The target is a bacterial protein of the histidine phosphatase family, or possibly one domain of it: MTKLYLVRHGQDAGHSHENNDPGLSELGHQQAAEMAATLAPLGPLSVIVSPLCRTRETAQPLETAWNVAGDVVPAIREIPSPSNELDQRRQWLRRTMAGTWNDIAQTEPWLLPWRQALLDTLLGAQQDTVVVSHFVAINVAVGSAQNDGRLTLFRPNNCSITIMETDGTNLSLLELGEALETEVG

The starting design is a minibinder of 67 residues: QELRLLEARPAIVNDEDGNQLPGVRARVLHLPSGIAGWVGVPSDEPEEVTEAEIYARFRRDNAAALR

Predicted structure:
């Protein structure tokens, strides 16, 4: 059994028309440092990181603590959008996150290769690995383990750590990271 | 009850808007699945946060992810 430590990137500095791939906010850097302090005693472990600036910056304190360079892995990036335009991307993402993979198989099957590549990457881990990734990607992993097709099963906080295991064929959920509370009671 | 409190401590936690607030950070075991999870409970009076409040928050935030 191989353990996977799925980390949602820290709070980003905010998207704009001028910057579609922002790094971390000041709070985001604090969150990343705290996450690194939590994981540091377990390692050094393998680190894979999404290519986006916010995920690469999130990994940096841990990479420094372990004196390793994380491998940049495109397959663990956030769910791709059909549009590069920021407002359209945000609207599409909001709608999509409310749905299920069964719906996507019917209406947006172009997303299925992304989902499969993400799962194949996690299943293929050869050693205990820290995976610095994104909200929807983490939900895909948890949903696979729970046999649940909803795109949003929980709302992992920035730099929360969700612990999973794999035997190369299946994912199992061991511990959910801290999630955001909701306003609906 | 199908939940068990594993640990709880005063901590700075997030609210729904991402604000950092005083509260309690707790680790809870979901007995039917054997899966643990963390929950943050914002409170101006962390020492008065009850086990029942912790479980209510855990259920709200994690019920969809657990069977």
């Amino acid at each position: 059994m191989t353990k996977l430590y799925l980390v949602r990137h820290g709070q980003d500095a905010g998207h704009s028309h001028e910057n579609n791939d922002p790094g971390l906010s000041e709070l985001g850097h604090q969150q990343a440092a705290e996450m690194a302090a939590t994981l540091a005693p377990l390692g050094p472990l393998s680190v894979i990181v999404s290519p986006l600036c916010r995920t690469r910056e999130t990994a940096q304190p841990l990479e420094t603590a372990w004196n390793v360079a994380g491998d940049v892995v495109p397959a663990i990036r956030e769910i791709p959008s059909p549009s590069n335009e920021l407002d359209q991307r945000r609207q599409w993402l909001r709608r999509t996150m409310a749905g299920t993979w069964n719906d996507i198989a019917q209406t947006e099957p172009w997303l299925l290769p992304w989902r499969q590549a993400l799962l194949d990457t996690l299943l293929g881990a050869q050693q205990d690995t820290v995976v610095v990734s994104h909200f929807v990607a983490i939900n895909v992993a948890v949903g696979s383990a729970q046999n649940d097709g909803r795109l949003t099963l929980f709302r992992p906080n920035n730099c929360s750590i969700t612990i999973m295991e794999t035997d190369g064929t299946n994912l199992s959920l061991l511990e959910l990271g801290e999630a955001l509370e909701t306003e609906v009671g | 009850q199908e939940l068990r409190l594993l640990e709880a401590r005063p901590a700075i936690v997030n609210d729904e808007d991402g604000n950092q607030l005083p509260g309690v950070r707790a680790r809870v075991l979901h007995l039917p699945s054997g899966i643990a999870g963390w929950v943050g409970v914002p409170s101006d009076e962390p020492e008065e946060v009850t086990e029942a409040e912790i479980y209510a928050r855990f259920r709200r935030d994690n019920a969809a992810a657990l069977r």

The site centers on a strand near the target's C-terminus, from Leu173 to Leu176, and the loop that follows. The binder lays its third strand alongside, with Ala36 and Trp38 forming backbone hydrogen bonds to it. Arg25 and Arg27 of the binder make salt bridges with the target's Glu178 and Glu175, respectively, while the end of the binder's helix rests against the target's Leu153 and Leu176.

All structures and outcomes here are computed predictions, and no binding has been measured. Each design makes one replacement in the baseline, the best sequence so far, and is compared with it.

## Design 1: A36L

Ala36, in the binder's third strand, hydrogen bonds through its backbone to the target's Leu174 and Leu176 and lies against Glu175. Replacing it with leucine is expected to reduce affinity sharply.

No reliable binding arrangement emerges, so there are no new contacts to inspect. One possibility is that a branched, nonpolar side chain sits poorly beside the target's charged Glu175. The starting design remains the baseline.

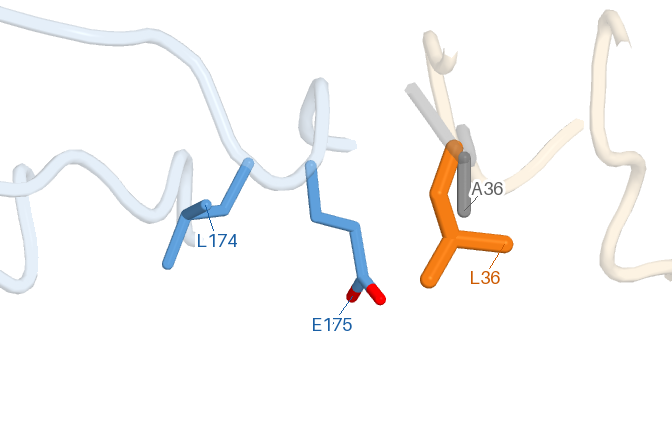
A36L is overlaid on the earlier pose near target Leu174 and Glu175, with the old side chain in gray, the new one in orange and the target's residues in blue. In every panel, a dashed line is a polar contact in that particular model; the text counts only contacts that most of the models share.

## Design 2: I35W

The binder's neighboring Ile35 rests against the target's Leu173. With tryptophan here, the design ranks far lower.

The binder can no longer be placed on the target with confidence. Isoleucine is compact and favors strands, and the much larger indole ring may not fit where the two strands meet. Ile35 is retained.

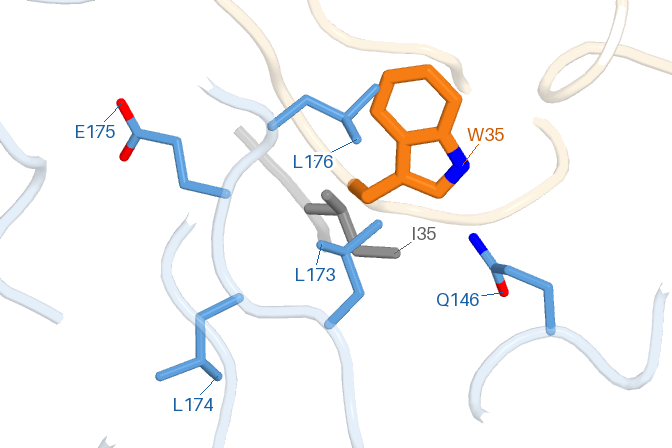
I35W is shown with target Gln146 and the strand from Leu173 to Leu176.

## Design 3: R67L

Arg67, the binder's last residue, only grazes the target's Gln146 and Asn147. The predicted effect of replacing it with leucine is neutral.

Leu67 finds no lasting contact with the target. A loosely held terminal residue probably has little to lose, and the replacement is not kept.

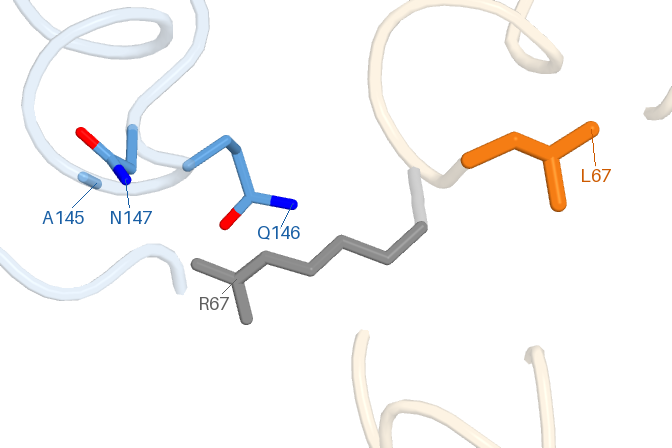
R67L is shown with target Ala145, Gln146 and Asn147.

## Design 4: L3F

Leu3 lies in the binder's first strand and makes no consistent contact with the target. Changing it to phenylalanine is expected to enhance affinity greatly.

Phe3 does not engage the target either. Elsewhere, the binder's Ile35 gains contact with target Leu176, and its Ala64 loses a backbone hydrogen bond to target Arg150. These shifts do not readily explain so large a gain, although the ring might act indirectly by settling the binder's own fold. L3F enters the baseline.

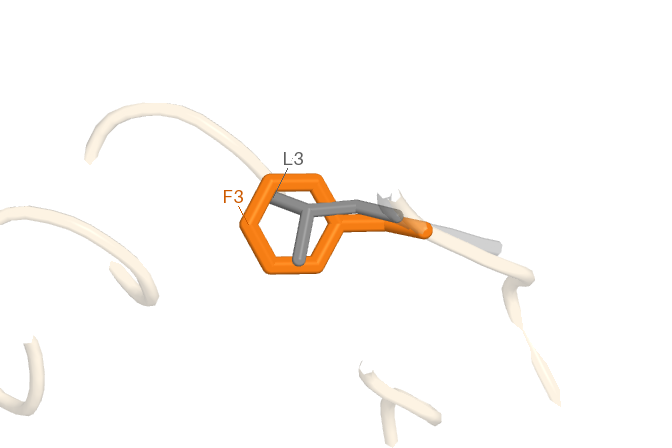
L3F is shown with no target residue near enough to draw.

## Design 5: G40K

Gly40, in the binder's third strand, makes only faint contact with the target's Glu178. The predicted effect of lysine in its place is strongly negative.

A positive charge near a glutamate looks attractive, but no dependable complex is predicted. Glycine may be needed for its small size or for backbone angles that other residues adopt poorly. The baseline keeps it.

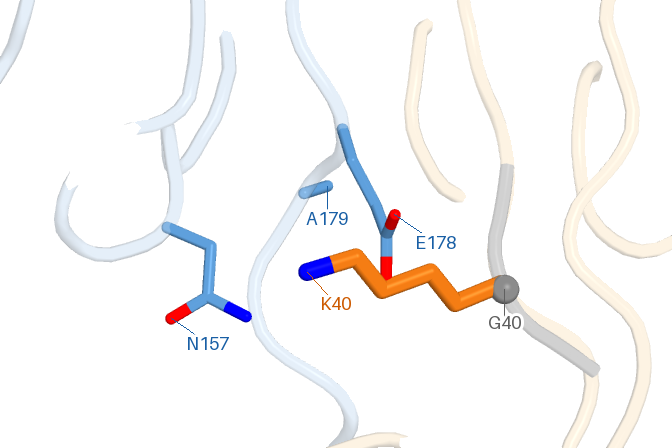
G40K is overlaid on the earlier pose near target Asn157, Glu178 and Ala179.

## Design 6: A65L

Ala65, near the end of the binder's helix, nestles against the target's Leu153 and Leu176, and its backbone hydrogen bonds to Gln146. The design with leucine here ranks far lower.

Leu65 touches both target leucines and also reaches Val142 and Phe154, while the binder's Ala64 regains its bond to target Arg150. However, the Gln146 bond disappears, binder Ala36 loses its backbone bond to Leu174 and its contact with Glu175, and binder Leu66 leaves Leu176. The larger side chain seems to gain local packing by prying the paired strands apart. Ala65 stays.

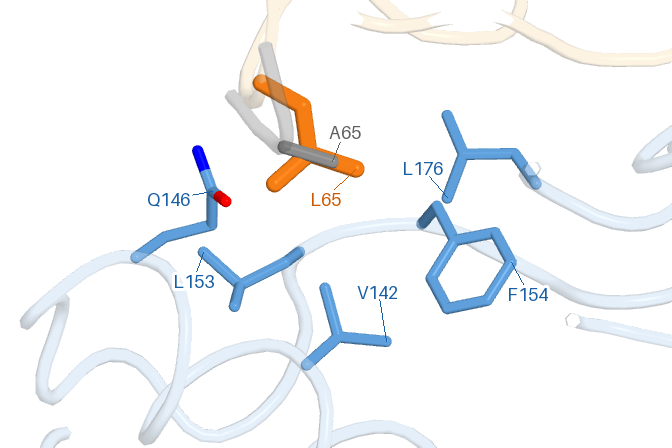
A65L is shown among target Val142, Gln146, Leu153, Phe154 and Leu176.

## Design 7: A36R

The binder's Ala36, paired with the backbone of target Leu174 and Leu176 and touching Glu175, now becomes arginine. This replacement is expected to help.

Arg36 preserves those contacts and adds a salt bridge with Glu175. The binder's Arg27 stops packing against that glutamate, and its Arg67 no longer sits near the like charge of target Arg150. Since arginine is large, bulk alone is unlikely to explain the earlier leucine result. A flexible, positive side chain probably suits this acidic neighbor better. A36R joins L3F in the baseline.

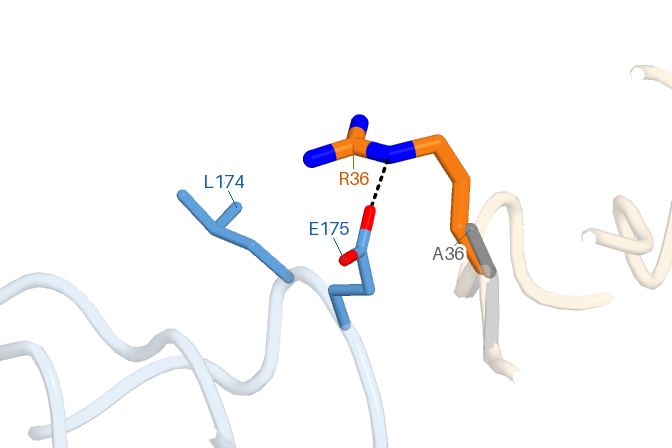
A36R is shown beside target Leu174 and Glu175.

## Design 8: D61L

In the baseline, Asp61 of the binder's helix only brushes the target's Phe154 and the stretch from Ala179 to Thr182. With leucine in its place, the design ranks higher.

Leu61 settles against target Ala179. The gain plausibly reflects this nonpolar contact, perhaps along with the removal of a negative charge near target Glu181. D61L is carried forward.

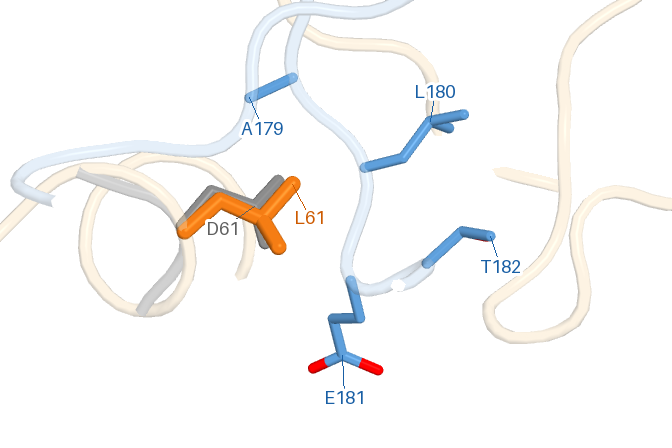
D61L is shown with target Ala179, Leu180, Glu181 and Thr182.

## Design 9: N14M

Asn14, in the binder's first strand, hydrogen bonds to the target's Asn157 and lies against Leu180. Methionine here leaves the expected affinity about the same.

Met14 keeps the Leu180 contact but gives up the hydrogen bond. Meanwhile, the binder's Glu16 and Leu61 gain packing against target Glu181 and Leu180, respectively. The gains and the loss may cancel, and the baseline is unchanged.

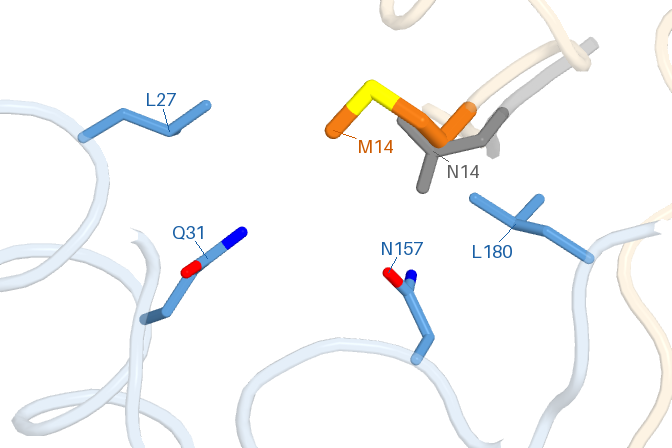
N14M is shown with target Leu27, Gln31, Asn157 and Leu180.

## Design 10: R60A

Arg60, on the binder's helix, forms a salt bridge with the target's Glu181. Trimming it to alanine is expected neither to help nor to hurt.

The bridge is gone, and Ala60 has no stable contact in its place. Surface salt bridges often contribute little because water already solvates both partners well, which may be the case here. The baseline retains Arg60.

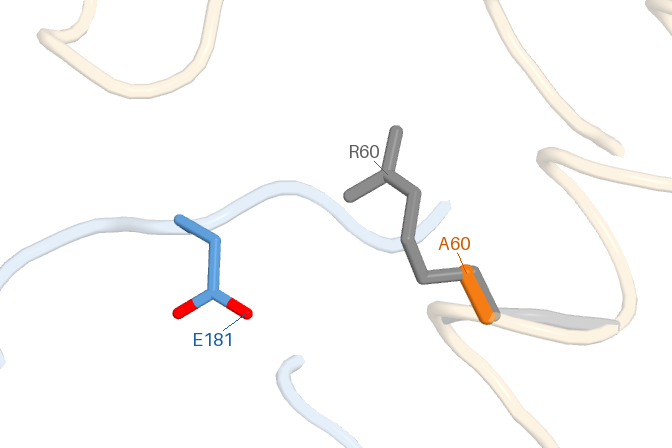
R60A is shown with target Glu181.

## Design 11: R36K

The binder's Arg36 pairs with the target strand and both packs against Glu175 and forms a salt bridge with it. With lysine instead, the design ranks about level with the baseline.

Lys36 keeps the backbone bonds and the packing but lacks the salt bridge, and binder Leu66 loses contact with target Leu176. This suggests that a long, positive side chain near Glu175 matters more than a particular bridge. Arg36 remains.

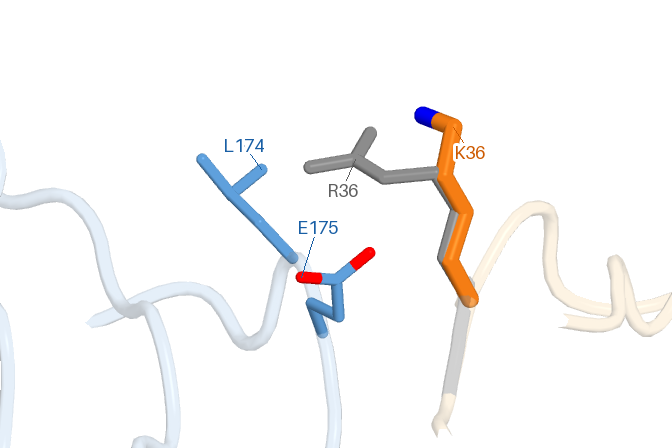
R36K is shown beside target Leu174 and Glu175.

## Design 12: G37S

Gly37 sits between the binder's strand-pairing residues, in slight contact with the target's Glu175 and Leu176. Replacing it with serine is expected to reduce affinity.

Ser37 presses against Leu176 and hydrogen bonds to its backbone, and binder Ala64 recovers its bond to target Arg150. But the binder's Trp38 loses its backbone bond to Leu176 and its packing against Glu175, and Leu66 also parts from Leu176. Even a small side chain appears to compete with the existing strand pairing, so Gly37 is kept.

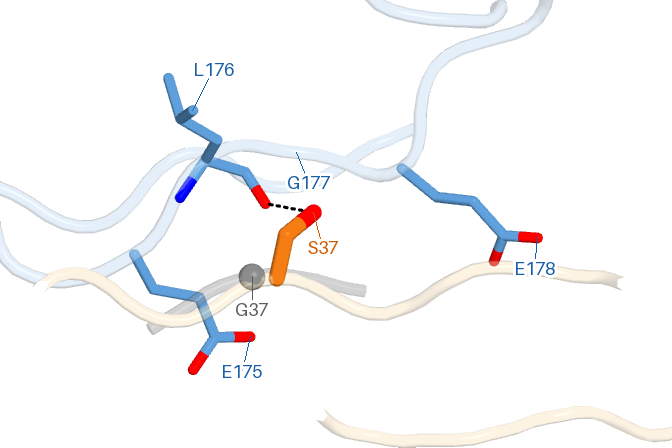
G37S is shown with target Glu175, Leu176, Gly177 and Glu178.

## Design 13: L66H

Leu66, at the end of the binder's helix, leans on the target's Leu176. The predicted effect of histidine here is negative.

His66 has no persistent target contact. Binder Ile35 also loses touch with Leu176, and Ala65 with Leu153, although Leu61 picks up target Leu180. The more polar ring probably loosens the hydrophobic cluster around Leu176. The replacement is dropped.

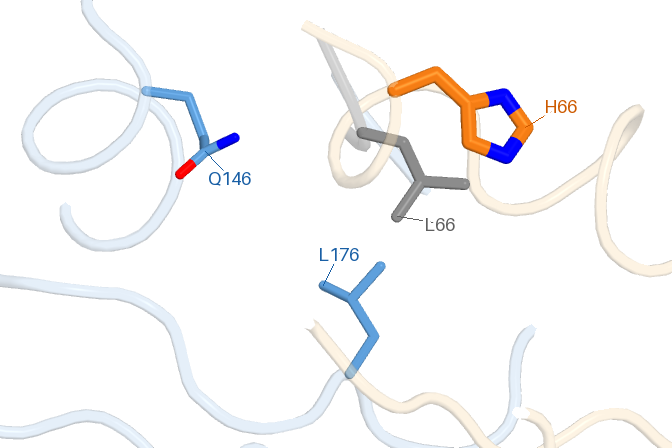
L66H is shown with target Gln146 and Leu176.

## Design 14: F58M

Phe58, in the binder's helix, just reaches the target's Leu176. Methionine in its place has no appreciable predicted effect.

Met58 makes the same marginal contact, so either hydrophobic side chain seems adequate at this edge of the interface. The baseline keeps Phe58.

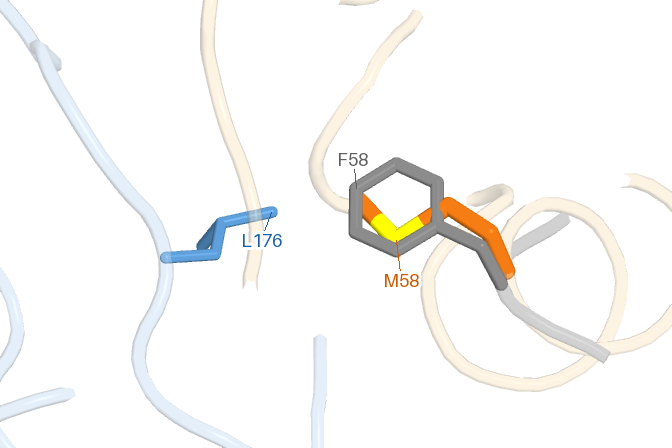
F58M is shown with target Leu176.

## Design 15: L61K

The binder's Leu61 rests against the target's Ala179. Replacing it with lysine is expected to hurt.

Lys61 still touches Ala179 but forms no salt bridge with nearby Glu181, and binder Leu66 loses contact with target Leu176. Since leucine outranks both aspartate and lysine, this position seems to prefer a nonpolar side chain to either charge. Leu61 stays.

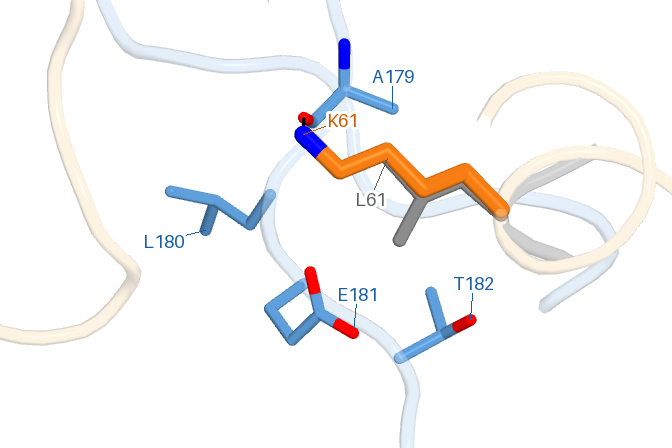
L61K is shown with target Ala179, Leu180, Glu181 and Thr182.

## The final design and what the target wants

The best design combines L3F, A36R and D61L, has a confidently predicted interface and ranks far higher than the start: QEFRLLEARPAIVNDEDGNQLPGVRARVLHLPSGIRGWVGVPSDEPEEVTEAEIYARFRRLNAAALR

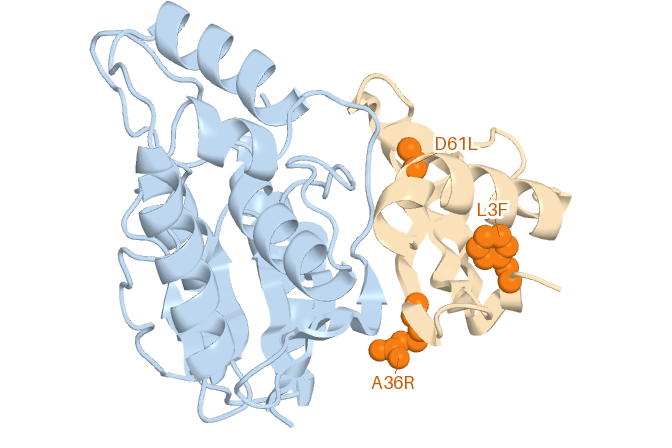
The final complex shows the target in pale blue and the binder in pale orange, with the side chains changed by L3F, A36R and D61L as orange spheres.

The predictions favor a binder that pairs its backbone with the target's Leu174 and Leu176 through positions 36 and 38. Along that binder strand, they prefer isoleucine to tryptophan at 35, arginine or lysine at 36, and glycine at 37 and 40. The binder's Trp38, Arg25 and Arg27 engage the target's acidic Glu175 and Glu178, though no replacement tests their importance.

On the binder's helix, the predictions favor leucine at 61 against target Ala179, a small alanine at 65 against Leu153 and Leu176, and leucine at 66 against Leu176. They also favor phenylalanine at binder position 3, away from the interface, and are indifferent to the replacements tried at 14, 58, 60 and 67.

The changes they disfavor are added bulk at 35, 37, 40 or 65, leucine at 36, a charge at 61 and a polar ring at 66. For this target, a new side-chain contact is not predicted to pay off when it comes at the cost of the backbone pairing.